Interviewer: The target is a DUF4258 domain-containing protein from an Ignavibacteriales bacterium.
Target sequence: MKTIYTDIFENNIRLTEERWQHIIEREEMIGQEIKIGETLALPDIIKRSNYDSEVYLYYKFYPSTPVTSKYLVVIAKITEDDAFILSSFFTDKIKSGETQWQQ
Starting binder, a nanobody, numbered sequentially along the chain: EVQLLESGGGLVQPGGSLRLSCAASGRTSGLFYMAWFRQAPGKERELVSEIIFGEFIGYADSVKGRFTISRDNSKNTLYLQMNSLKPEDTAVYYCNAEAVSGSDYYDYWGQGTLVTVSS

Predicted complex (target, then binder):
């Protein structure tokens, strides 16, 4: 699958078929494409990675998921010339880091 | 370029324990993802456990509560502590790491280490 999402800042963030195949190695991520788009467009909080200043973690809380109520995190790399998804998964944990945006 | 070298596999009785190691060498500072996969005879390779950005940890349901993944960043080494081993855990275990540079993804695999759980 190859999809382009628009985030809250109007970046066009691409999801490649290769990245999608890595994401769905986590069985609970199968069928969650819409949540990825929602999280990028209307996140609860965005954190900047402490490991790579071009990497951003978009979090959105979902009261119902295939496992339990959890955050979805979408991890994107945004450079001057490109924006793309590195990974996405459900988590109970918001990683520490510089808050870039919060509702 | 990154090289991954697994060790710690072997033969163990059901209920036993093993600790797998994966030593990473080369340009390891850019790795954002490390994981253990396994492949049993006649089956597709499956994700066992993963660490993302050195902090987010996941486990397959079949190993949750029995296996513990960890990473020692000072040694660039990924570990898998496997407790309460069962015959269905018999597989070749592979270390996997990923890096990104610009818009390119780099995927690295070790040679595998055999774990056999049999009485």
């Amino acid at each position: 699958m190859k999809t382009i999402y628009t985030d809250i800042f109007e970046n066009n963030i691409r999801l490649t078929e290769e990245r999608w195949q890595h994401i769905i190695e986590r069985e609970e991520m199968i069928g969650q494409e819409i949540k990825i788009g929602e999280t990028l467009a209307l996140p609860d909080i965005i954190k900047r990675s402490n490991y790579d200043s071009e990497v951003y973690l978009y979090y959105k809380f979902y009261p119902s998921t295939p496992v339990t109520s959890k955050y979805l995190v979408v991890i994107a790399k945004i450079t001057e010339d490109d924006a793309f998804i590195l990974s996405s998964f459900f988590t109970d944990k918001i990683k520490s880091g510089e808050t870039q945006w919060q509702q | 370029e990154v090289q991954l070298l697994e060790s710690g596999g072997g033969l163990v009785q059901p209920g036993g324990s093993l600790r797998l190691s994966c030593a990473a060498s080369g340009r390891t500072s850019g790795l954002f993802y490390m994981a253990w996969f396994r492949q049993a005879p006649g089956k597709e390779r499956e994700l066992v456990s993963e660490i993302i950005f050195g902090e987010f940890i996941g486990y397959a349901d079949s190993v949750k509560g029995r296996f513990t993944i960890s990473r020692d960043n000072s040694k660039n080494t990924l570990y898998l502590q496997m407790n309460s081993l069962k015959p269905e855990d018999t597989a070749v275990y592979y270390c996997n790491a990923e890096a990104v540079s610009g818009s390119d993804y780099y995927d690295y695999w070790g040679q595998g280490t055999l774990v056999t759980v049999s009485s």
No measured affinities stand behind anything said here; structures and outcomes alike are computed predictions. Take V100→A first, with the starting binder as the reference. What does V100 touch, and which direction would binding be predicted to move?

Designer: V100 is in CDR3, where it rests against the target's F84 and L86, two strand residues. Downward, most likely: the variant is predicted to bind worse, so the reference stays. A100 only lightly meets the target's K77 and L86. Elsewhere, the binder's E98 loses its H-bond to the target's H22 and comes near the target's E18, a like charge, while E50 no longer leans on R26. The probable reason is size: alanine is too small to fill valine's place against those hydrophobic side chains.

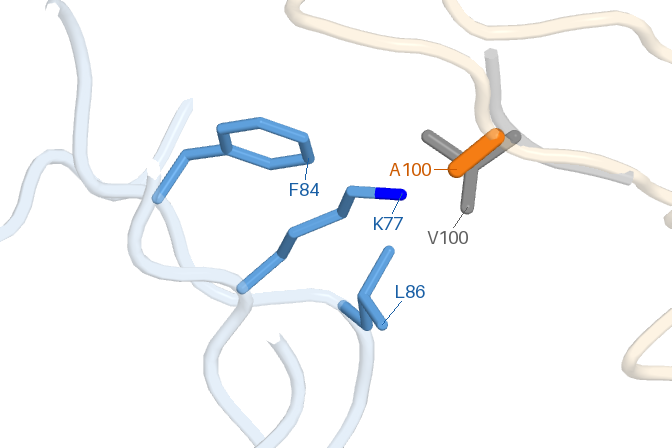
V100→A in close-up, with the old side chain in gray, the new one in orange and the target's K77, F84 and L86 in blue. Only one of the repeated predictions is pictured each time, with dashes for its possible hydrogen bonds; only those that persist from model to model count as bonds in the text.

Interviewer: Next, Y33→V, in CDR1. Would that variant be preferred over the reference for engaging the target?

Designer: In the reference model, Y33 makes only slight contact with the target's R26, a loop residue. No, the reference is predicted to bind better, and by a large margin. V33 has no lasting contact with the target at all. Valine gives up tyrosine's aromatic ring and its hydroxyl, which may matter here, but so light a contact doesn't explain so large a predicted loss.

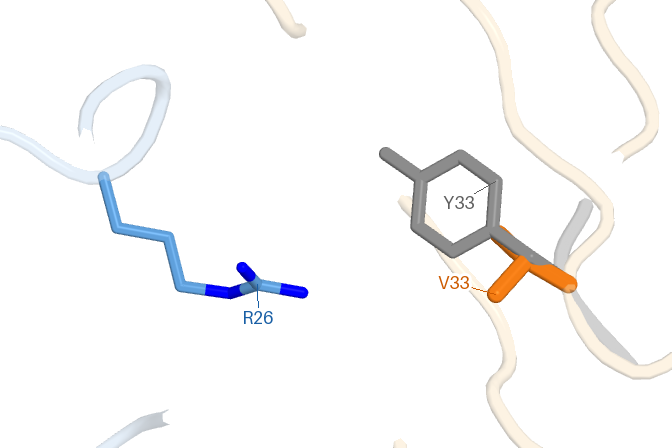
Y33→V in close-up, with the target's R26 drawn.

Interviewer: The starting binder is still the reference, then. Now E98→Q, in CDR3. Is the predicted effect on affinity positive, negative or null?

Designer: E98 forms a salt bridge with the target's R19 and an H-bond with its H22, both on a helix. The predicted effect is positive, so the substitution is kept and the reference now carries Q98. The new side chain H-bonds to both R19 and H22. Glutamine is neutral but still polar, so it can keep those partners without the negative charge. With the target's E18 close by, shedding that charge is a plausible advantage, though the contacts alone don't prove it.

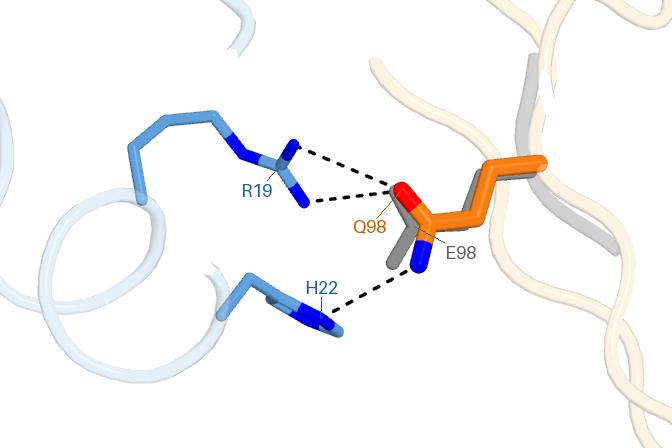
E98→Q in close-up, with the target's R19 and H22 drawn.

Interviewer: On that new reference, F53→L in CDR2. Would you tell me whether the variant is predicted to bind more tightly or more loosely?

Designer: F53 sits against the target's Y51, V55 and I75, a largely hydrophobic patch. More tightly than the reference, according to the prediction, and L53 is carried forward. Leucine stays against Y51 and I75 and meets L57 in place of V55. Both side chains are hydrophobic, so the character of the contact survives. Perhaps the smaller, non-aromatic leucine simply fits better, but the contact list doesn't settle why it should win.

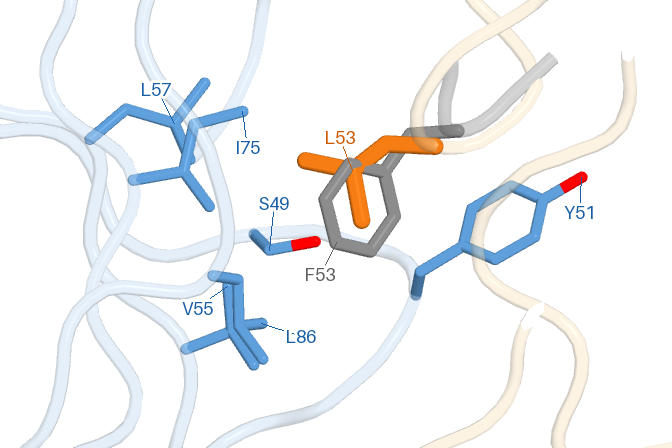
F53→L in close-up, with the target's Y51, V55, L57 and I75 among the residues drawn.

Interviewer: Now three substitutions at once: Y33→E in CDR1, E55→Y in CDR2 and Y105→E in CDR3. Which direction would binding be expected to move?

Designer: In the current reference, Y33 lies against the target's H22. E55 rests on K95 and also H-bonds to it through its own backbone, and Y105 covers R19. Sharply downward, most likely, so the reference is unchanged. The model can't place this variant on the target with any confidence, so there are no new contacts worth reading. The set removes a tyrosine at two positions and an acid beside a lysine. Any of these could hurt, and the trio can't say which does.

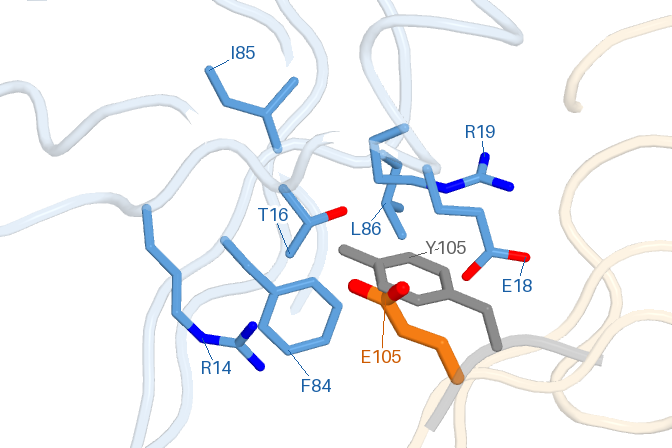
Y105→E in close-up, with the target's R19, F84 and L86 among the residues drawn.

Interviewer: Another trio: I52→V in CDR2, with Y105→I and D107→V in CDR3. Would this variant be preferred over the reference?

Designer: I52 packs against the target's F89, Y105 lies on R19, and D107 has no lasting contact. Yes, it is predicted to bind better, and all three substitutions join the reference. V52 keeps its place against F89. I105 still covers R19 and now reaches F84 and L86 as well, while V107 brushes E18 and R19. The added hydrophobic contact at 105 is the most visible gain, and losing an acid near E18 may also help. Still, the three came together, so none can claim the credit alone.

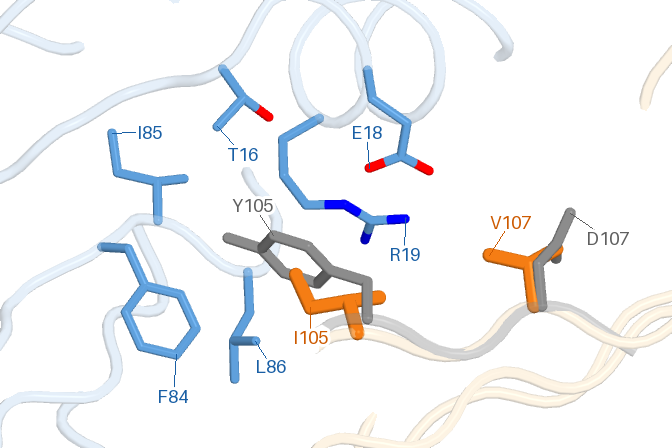
Y105→I and D107→V in close-up, with the target's E18, R19, F84 and L86 among the residues drawn.

Interviewer: Back to position 100, this time V100→L. Is the predicted effect on affinity positive, negative or null?

Designer: In this reference, V100 touches the target's K77, F84 and L86. Null, by prediction, so V100 stays. L100 meets the same three residues. Small contacts appear nearby: the backbones of E55 and G102 H-bond to K95 and K77, and S103 now rests against F84. None of it shifts the predicted outcome. Presumably valine already covers this patch well enough that a slightly larger hydrophobic side chain adds little.

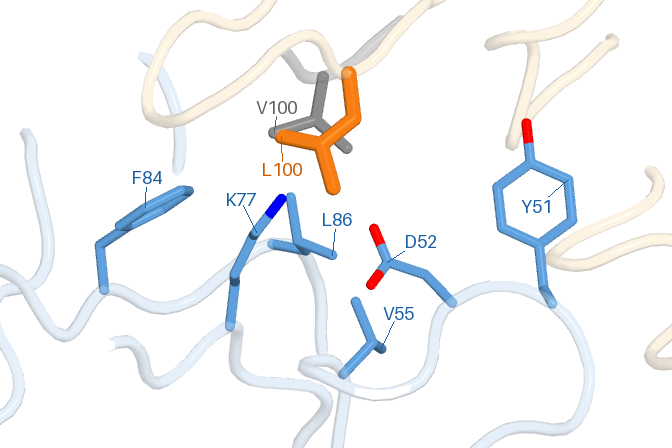
V100→L in close-up, with the target's K77, F84 and L86 among the residues drawn.

Interviewer: Then V107→N, at one of the positions that has just changed. Is it predicted to bind more tightly or more loosely than the reference?

Designer: V107 only brushes the target's E18 and R19. Neither; it is expected to bind about as well, and V107 is retained. N107 keeps a faint contact with E18 alone. A side chain this marginal to the interface probably has little say, whether it is hydrophobic or polar.

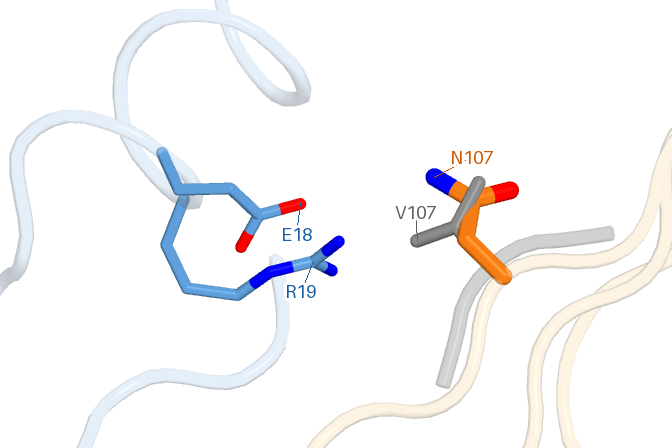
V107→N in close-up, with the target's E18 and R19 drawn.

Interviewer: Three together again: Y33→T in CDR1, with E55→V and F56→M in CDR2. Which way is binding predicted to go?

Designer: Y33 sits against the target's H22, E55 against K95, and F56 against L57, F89 and K95. Far downward, most likely, and the reference holds. M56 keeps all of F56's partners, but T33 has no lasting contact and V55 only skims K95. The binder's E50 picks up an H-bond to H22 but stops leaning on R26, and the backbone H-bond from G30 to Y51 disappears. Losing the aromatic ring at 33 and the negative charge beside K95 are both plausible causes, but they can't be separated here.

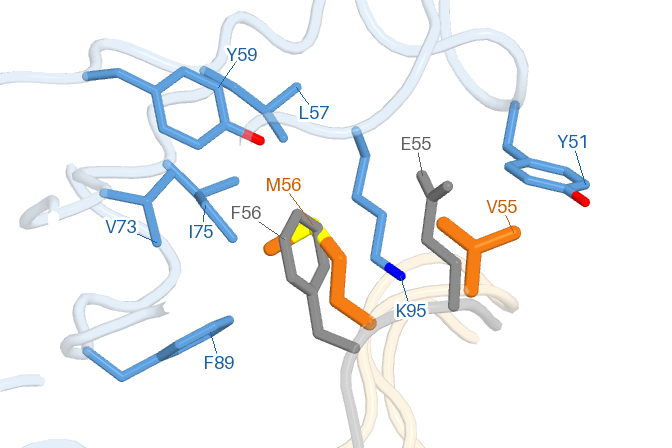
E55→V and F56→M in close-up, with the target's L57, F89 and K95 among the residues drawn.

Interviewer: A single change now, L31→Y in CDR1. Would it be preferred over the reference?

Designer: L31 just grazes the target's Y51, a loop residue. No; neither is predicted to bind better, so L31 remains. Y31 grazes Y51 in much the same way. A much larger aromatic side chain finds no new partner, which suggests that this position lies at the margin of the interface.

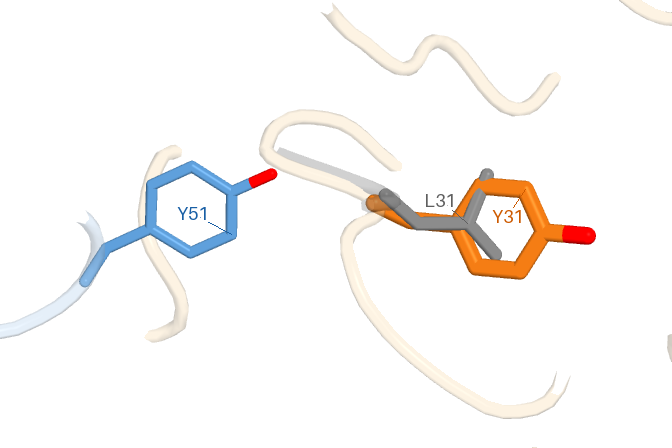
L31→Y in close-up, with the target's Y51 drawn.

Interviewer: Next door, F32→K, also in CDR1. Is the prediction positive, negative or null?

Designer: F32 packs against the target's Y51 and L86. Negative, by prediction, so F32 stays. K32 has only faint contact with Y51 and D52. G30's backbone H-bond to Y51 goes, and so does E50's packing against R26. A likely reason is that a charged, flexible lysine can't replace an aromatic ring on a hydrophobic surface, and being near the acidic D52 doesn't make up for it.

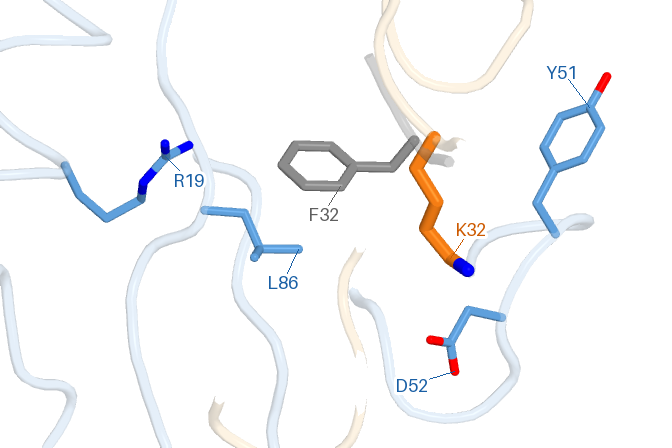
F32→K in close-up, with the target's Y51, D52 and L86 among the residues drawn.

Interviewer: And L31→V? Is that one predicted to bind more tightly or more loosely?

Designer: L31's contact is the same light touch on the target's Y51. Neither; the variant is predicted to bind about as well, and the reference doesn't change. The backbone at V31 now H-bonds to Y51. As a backbone contact, it owes little directly to the new side chain, and it brings no predicted gain.

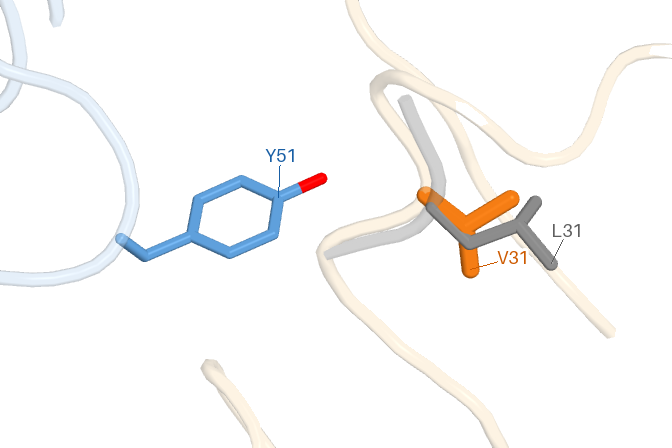
L31→V in close-up, with the target's Y51 drawn.

Interviewer: Now F32→I and Y33→K in CDR1, together with L53→F in CDR2. Which direction does the prediction point?

Designer: F32 touches the target's Y51 and L86, Y33 touches H22, and L53 touches Y51, L57 and I75. Strongly downward, most likely, so none of the three is adopted. I32 keeps L86 but loses Y51. K33 gains a salt bridge with E25, and F53 meets Y51, V55 and I75, with a backbone H-bond to K95. The new salt bridge evidently doesn't rescue the variant. Lost aromatic contact at 32 and 33 may be to blame, though the set can't apportion it.

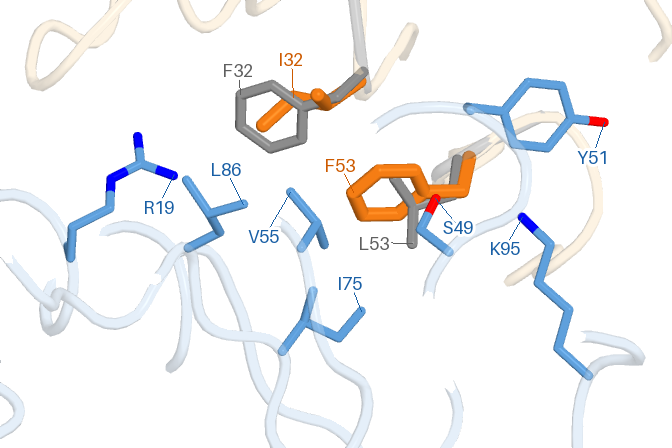
F32→I and L53→F in close-up, with the target's Y51, I75, L86 and K95 among the residues drawn.

Interviewer: Another set: E55→K and F56→L in CDR2, and G102→T in CDR3. Is this one preferred?

Designer: E55 lies against the target's K95, F56 against L57, F89 and K95, and G102 has slight contact with K77 and F84. No, the reference is predicted to bind much better. K55 and L56 both lose the target altogether, T102 brushes R26 and F89 instead, and S103 drops its H-bond to D82. With its contacts so rearranged, the binder seems to sit differently. A lysine facing K95 would meet like charge, a reasonable suspect but not an isolated one.

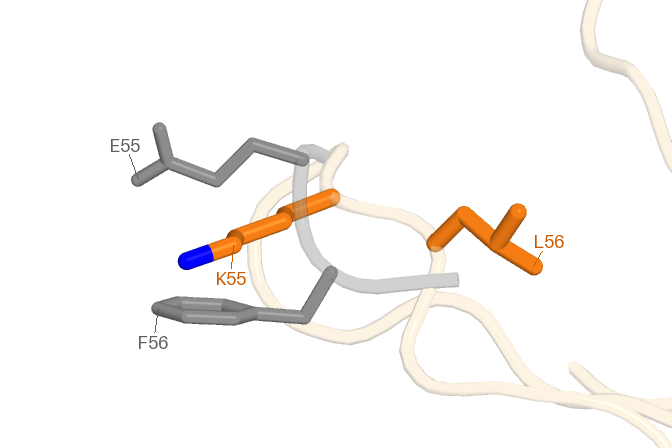
E55→K and F56→L in close-up, with the old binder laid onto the new pose and no target residue close enough to be drawn.

Interviewer: Then F32→R in CDR1, L53→E in CDR2 and V100→L in CDR3. Positive, negative or null, by prediction?

Designer: F32 covers the target's Y51 and L86, L53 covers Y51, L57 and I75, and V100 covers K77, F84 and L86. Negative, and heavily so, by prediction; the reference stands. The variant gets no trustworthy placement on the target, so its contacts can't be read. V100→L alone was predicted to be neutral, which turns suspicion toward the other two. Both put a charge where the reference has a hydrophobic side chain on a hydrophobic surface.

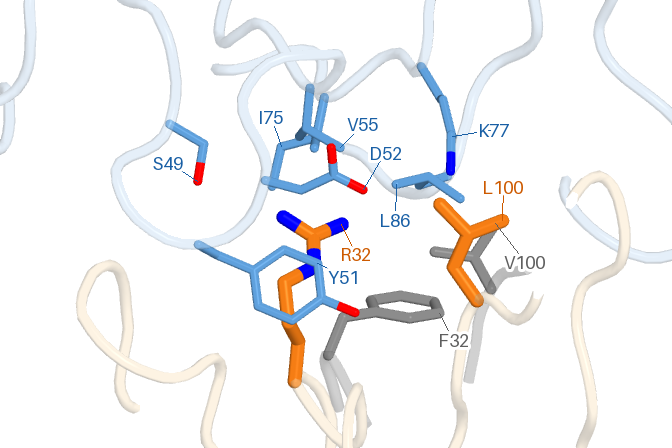
F32→R and V100→L in close-up, with the variant laid onto the earlier design's pose and the target's Y51, K77 and L86 among the residues drawn.

Interviewer: S103→M, in CDR3. Is it predicted to hold the target more tightly or more loosely than the reference?

Designer: S103 H-bonds to the target's D82, a strand residue. Neither; it is predicted to bind about equally well, and S103 is kept. M103 gives up the H-bond but packs against D82 and F84, and G102's backbone H-bonds to K77. The hydrophobic contact gained probably offsets the polar one lost.

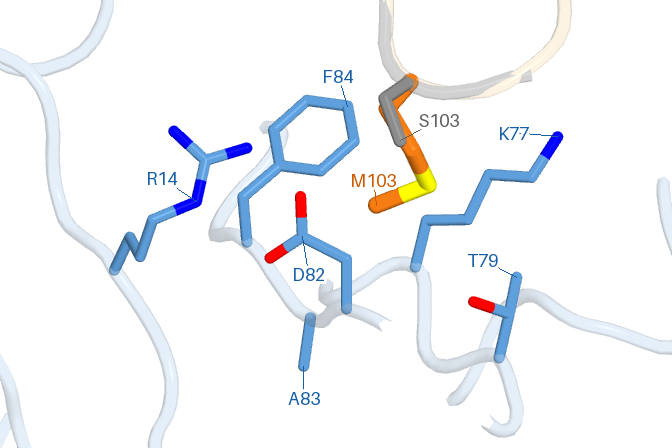
S103→M in close-up, with the target's K77, D82 and F84 among the residues drawn.

Interviewer: Now L53→S and F56→Y in CDR2, plus G102→D in CDR3. Which way is binding predicted to move?

Designer: L53 rests on the target's Y51, L57 and I75, F56 on L57, F89 and K95, and G102 lightly on K77 and F84. Far downward, most likely, so the reference is untouched. S53 just skims Y51 and I75. Y56 gains H-bonds to Y59 and to the backbone of K95, and packs against F89, T91 and K95, but no longer L57. D102 still only skims K77 and F84. Serine is small and polar, a poor substitute for leucine on that patch, which may outweigh Y56's new H-bonds, but the set doesn't isolate it.

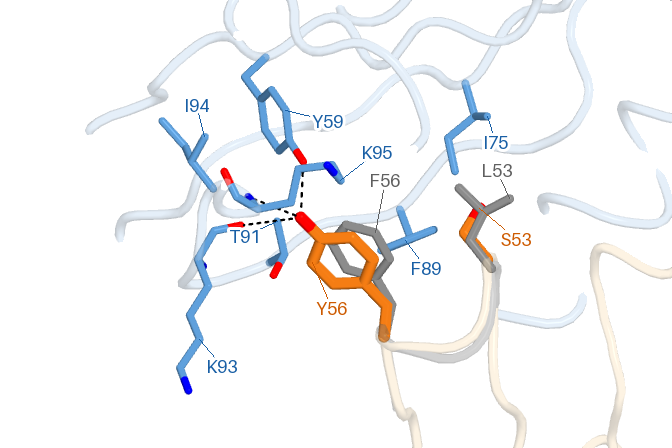
L53→S and F56→Y in close-up, with the target's Y59, I75, F89 and K95 among the residues drawn.

Interviewer: And L31→Q, in CDR1. Would it be preferred?

Designer: L31 makes its usual faint contact with the target's Y51. No; neither is predicted to bind better, and L31 stays. The backbone at Q31 H-bonds to Y51, while G30's backbone H-bond to Y51 and F32's packing against it are lost. These changes may roughly cancel.

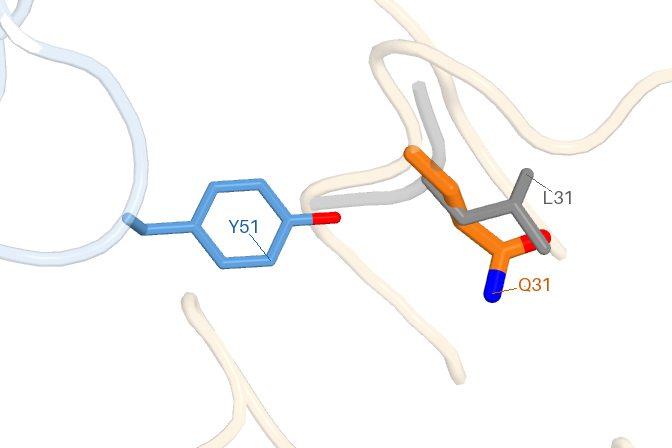
L31→Q in close-up, with the target's Y51 drawn.

Interviewer: So which design is the overall best, by prediction?

Designer: The reference as it now stands: the starting binder with E98→Q, F53→L, I52→V, Y105→I and D107→V. It is predicted to bind far better than the start.
Final sequence: EVQLLESGGGLVQPGGSLRLSCAASGRTSGLFYMAWFRQAPGKERELVSEIVLGEFIGYADSVKGRFTISRDNSKNTLYLQMNSLKPEDTAVYYCNAQAVSGSDIYVYWGQGTLVTVSS

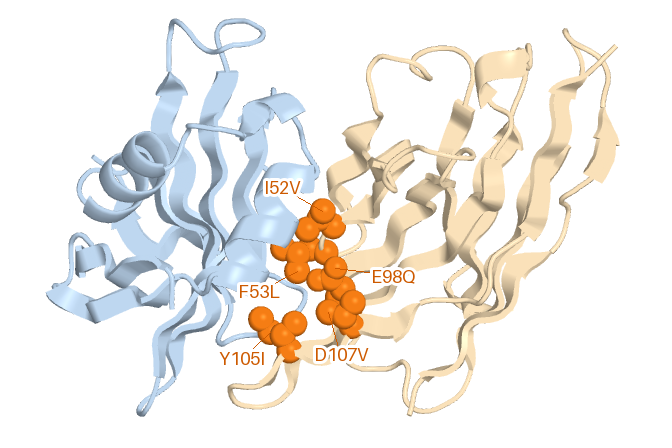
The whole final complex, with the target in pale blue, the binder in pale orange and the side chains that differ from the start as orange spheres.

Interviewer: What does this target want from a binder?

Designer: The predictions favor a mostly hydrophobic surface with a few well-placed polar contacts. At 100, valine or leucine suits the target's F84 and L86, while alanine is too small. At 32, phenylalanine serves Y51 and L86; lysine is predicted to be worse on its own, and isoleucine and arginine appear only in sets that fail. At 53, leucine is favored over phenylalanine against Y51, L57 and I75, and serine and glutamate both sit in failing sets.

Keep Y33. Valine alone is predicted to be very costly, and threonine, glutamate and lysine all fall in losing sets, even though lysine gains a salt bridge. E55 beside K95 and F56 against L57, F89 and K95 also look worth keeping, with more doubt, since they were only ever changed in company.

At 98, a neutral polar glutamine is favored over glutamate for R19 and H22. Isoleucine at 105 adds contact with F84 and L86, but it arrived alongside V52 and V107, so its own share is unknown. Positions 31, 103 and 107 tolerate the single changes tried and offer little to gain. E50's salt bridge with R26 was never tested by substitution, so leaving it alone is only caution.

What to avoid, on these predictions, is placing charged or small polar side chains on the hydrophobic patch, or counting on a new H-bond or salt bridge to pay for lost packing.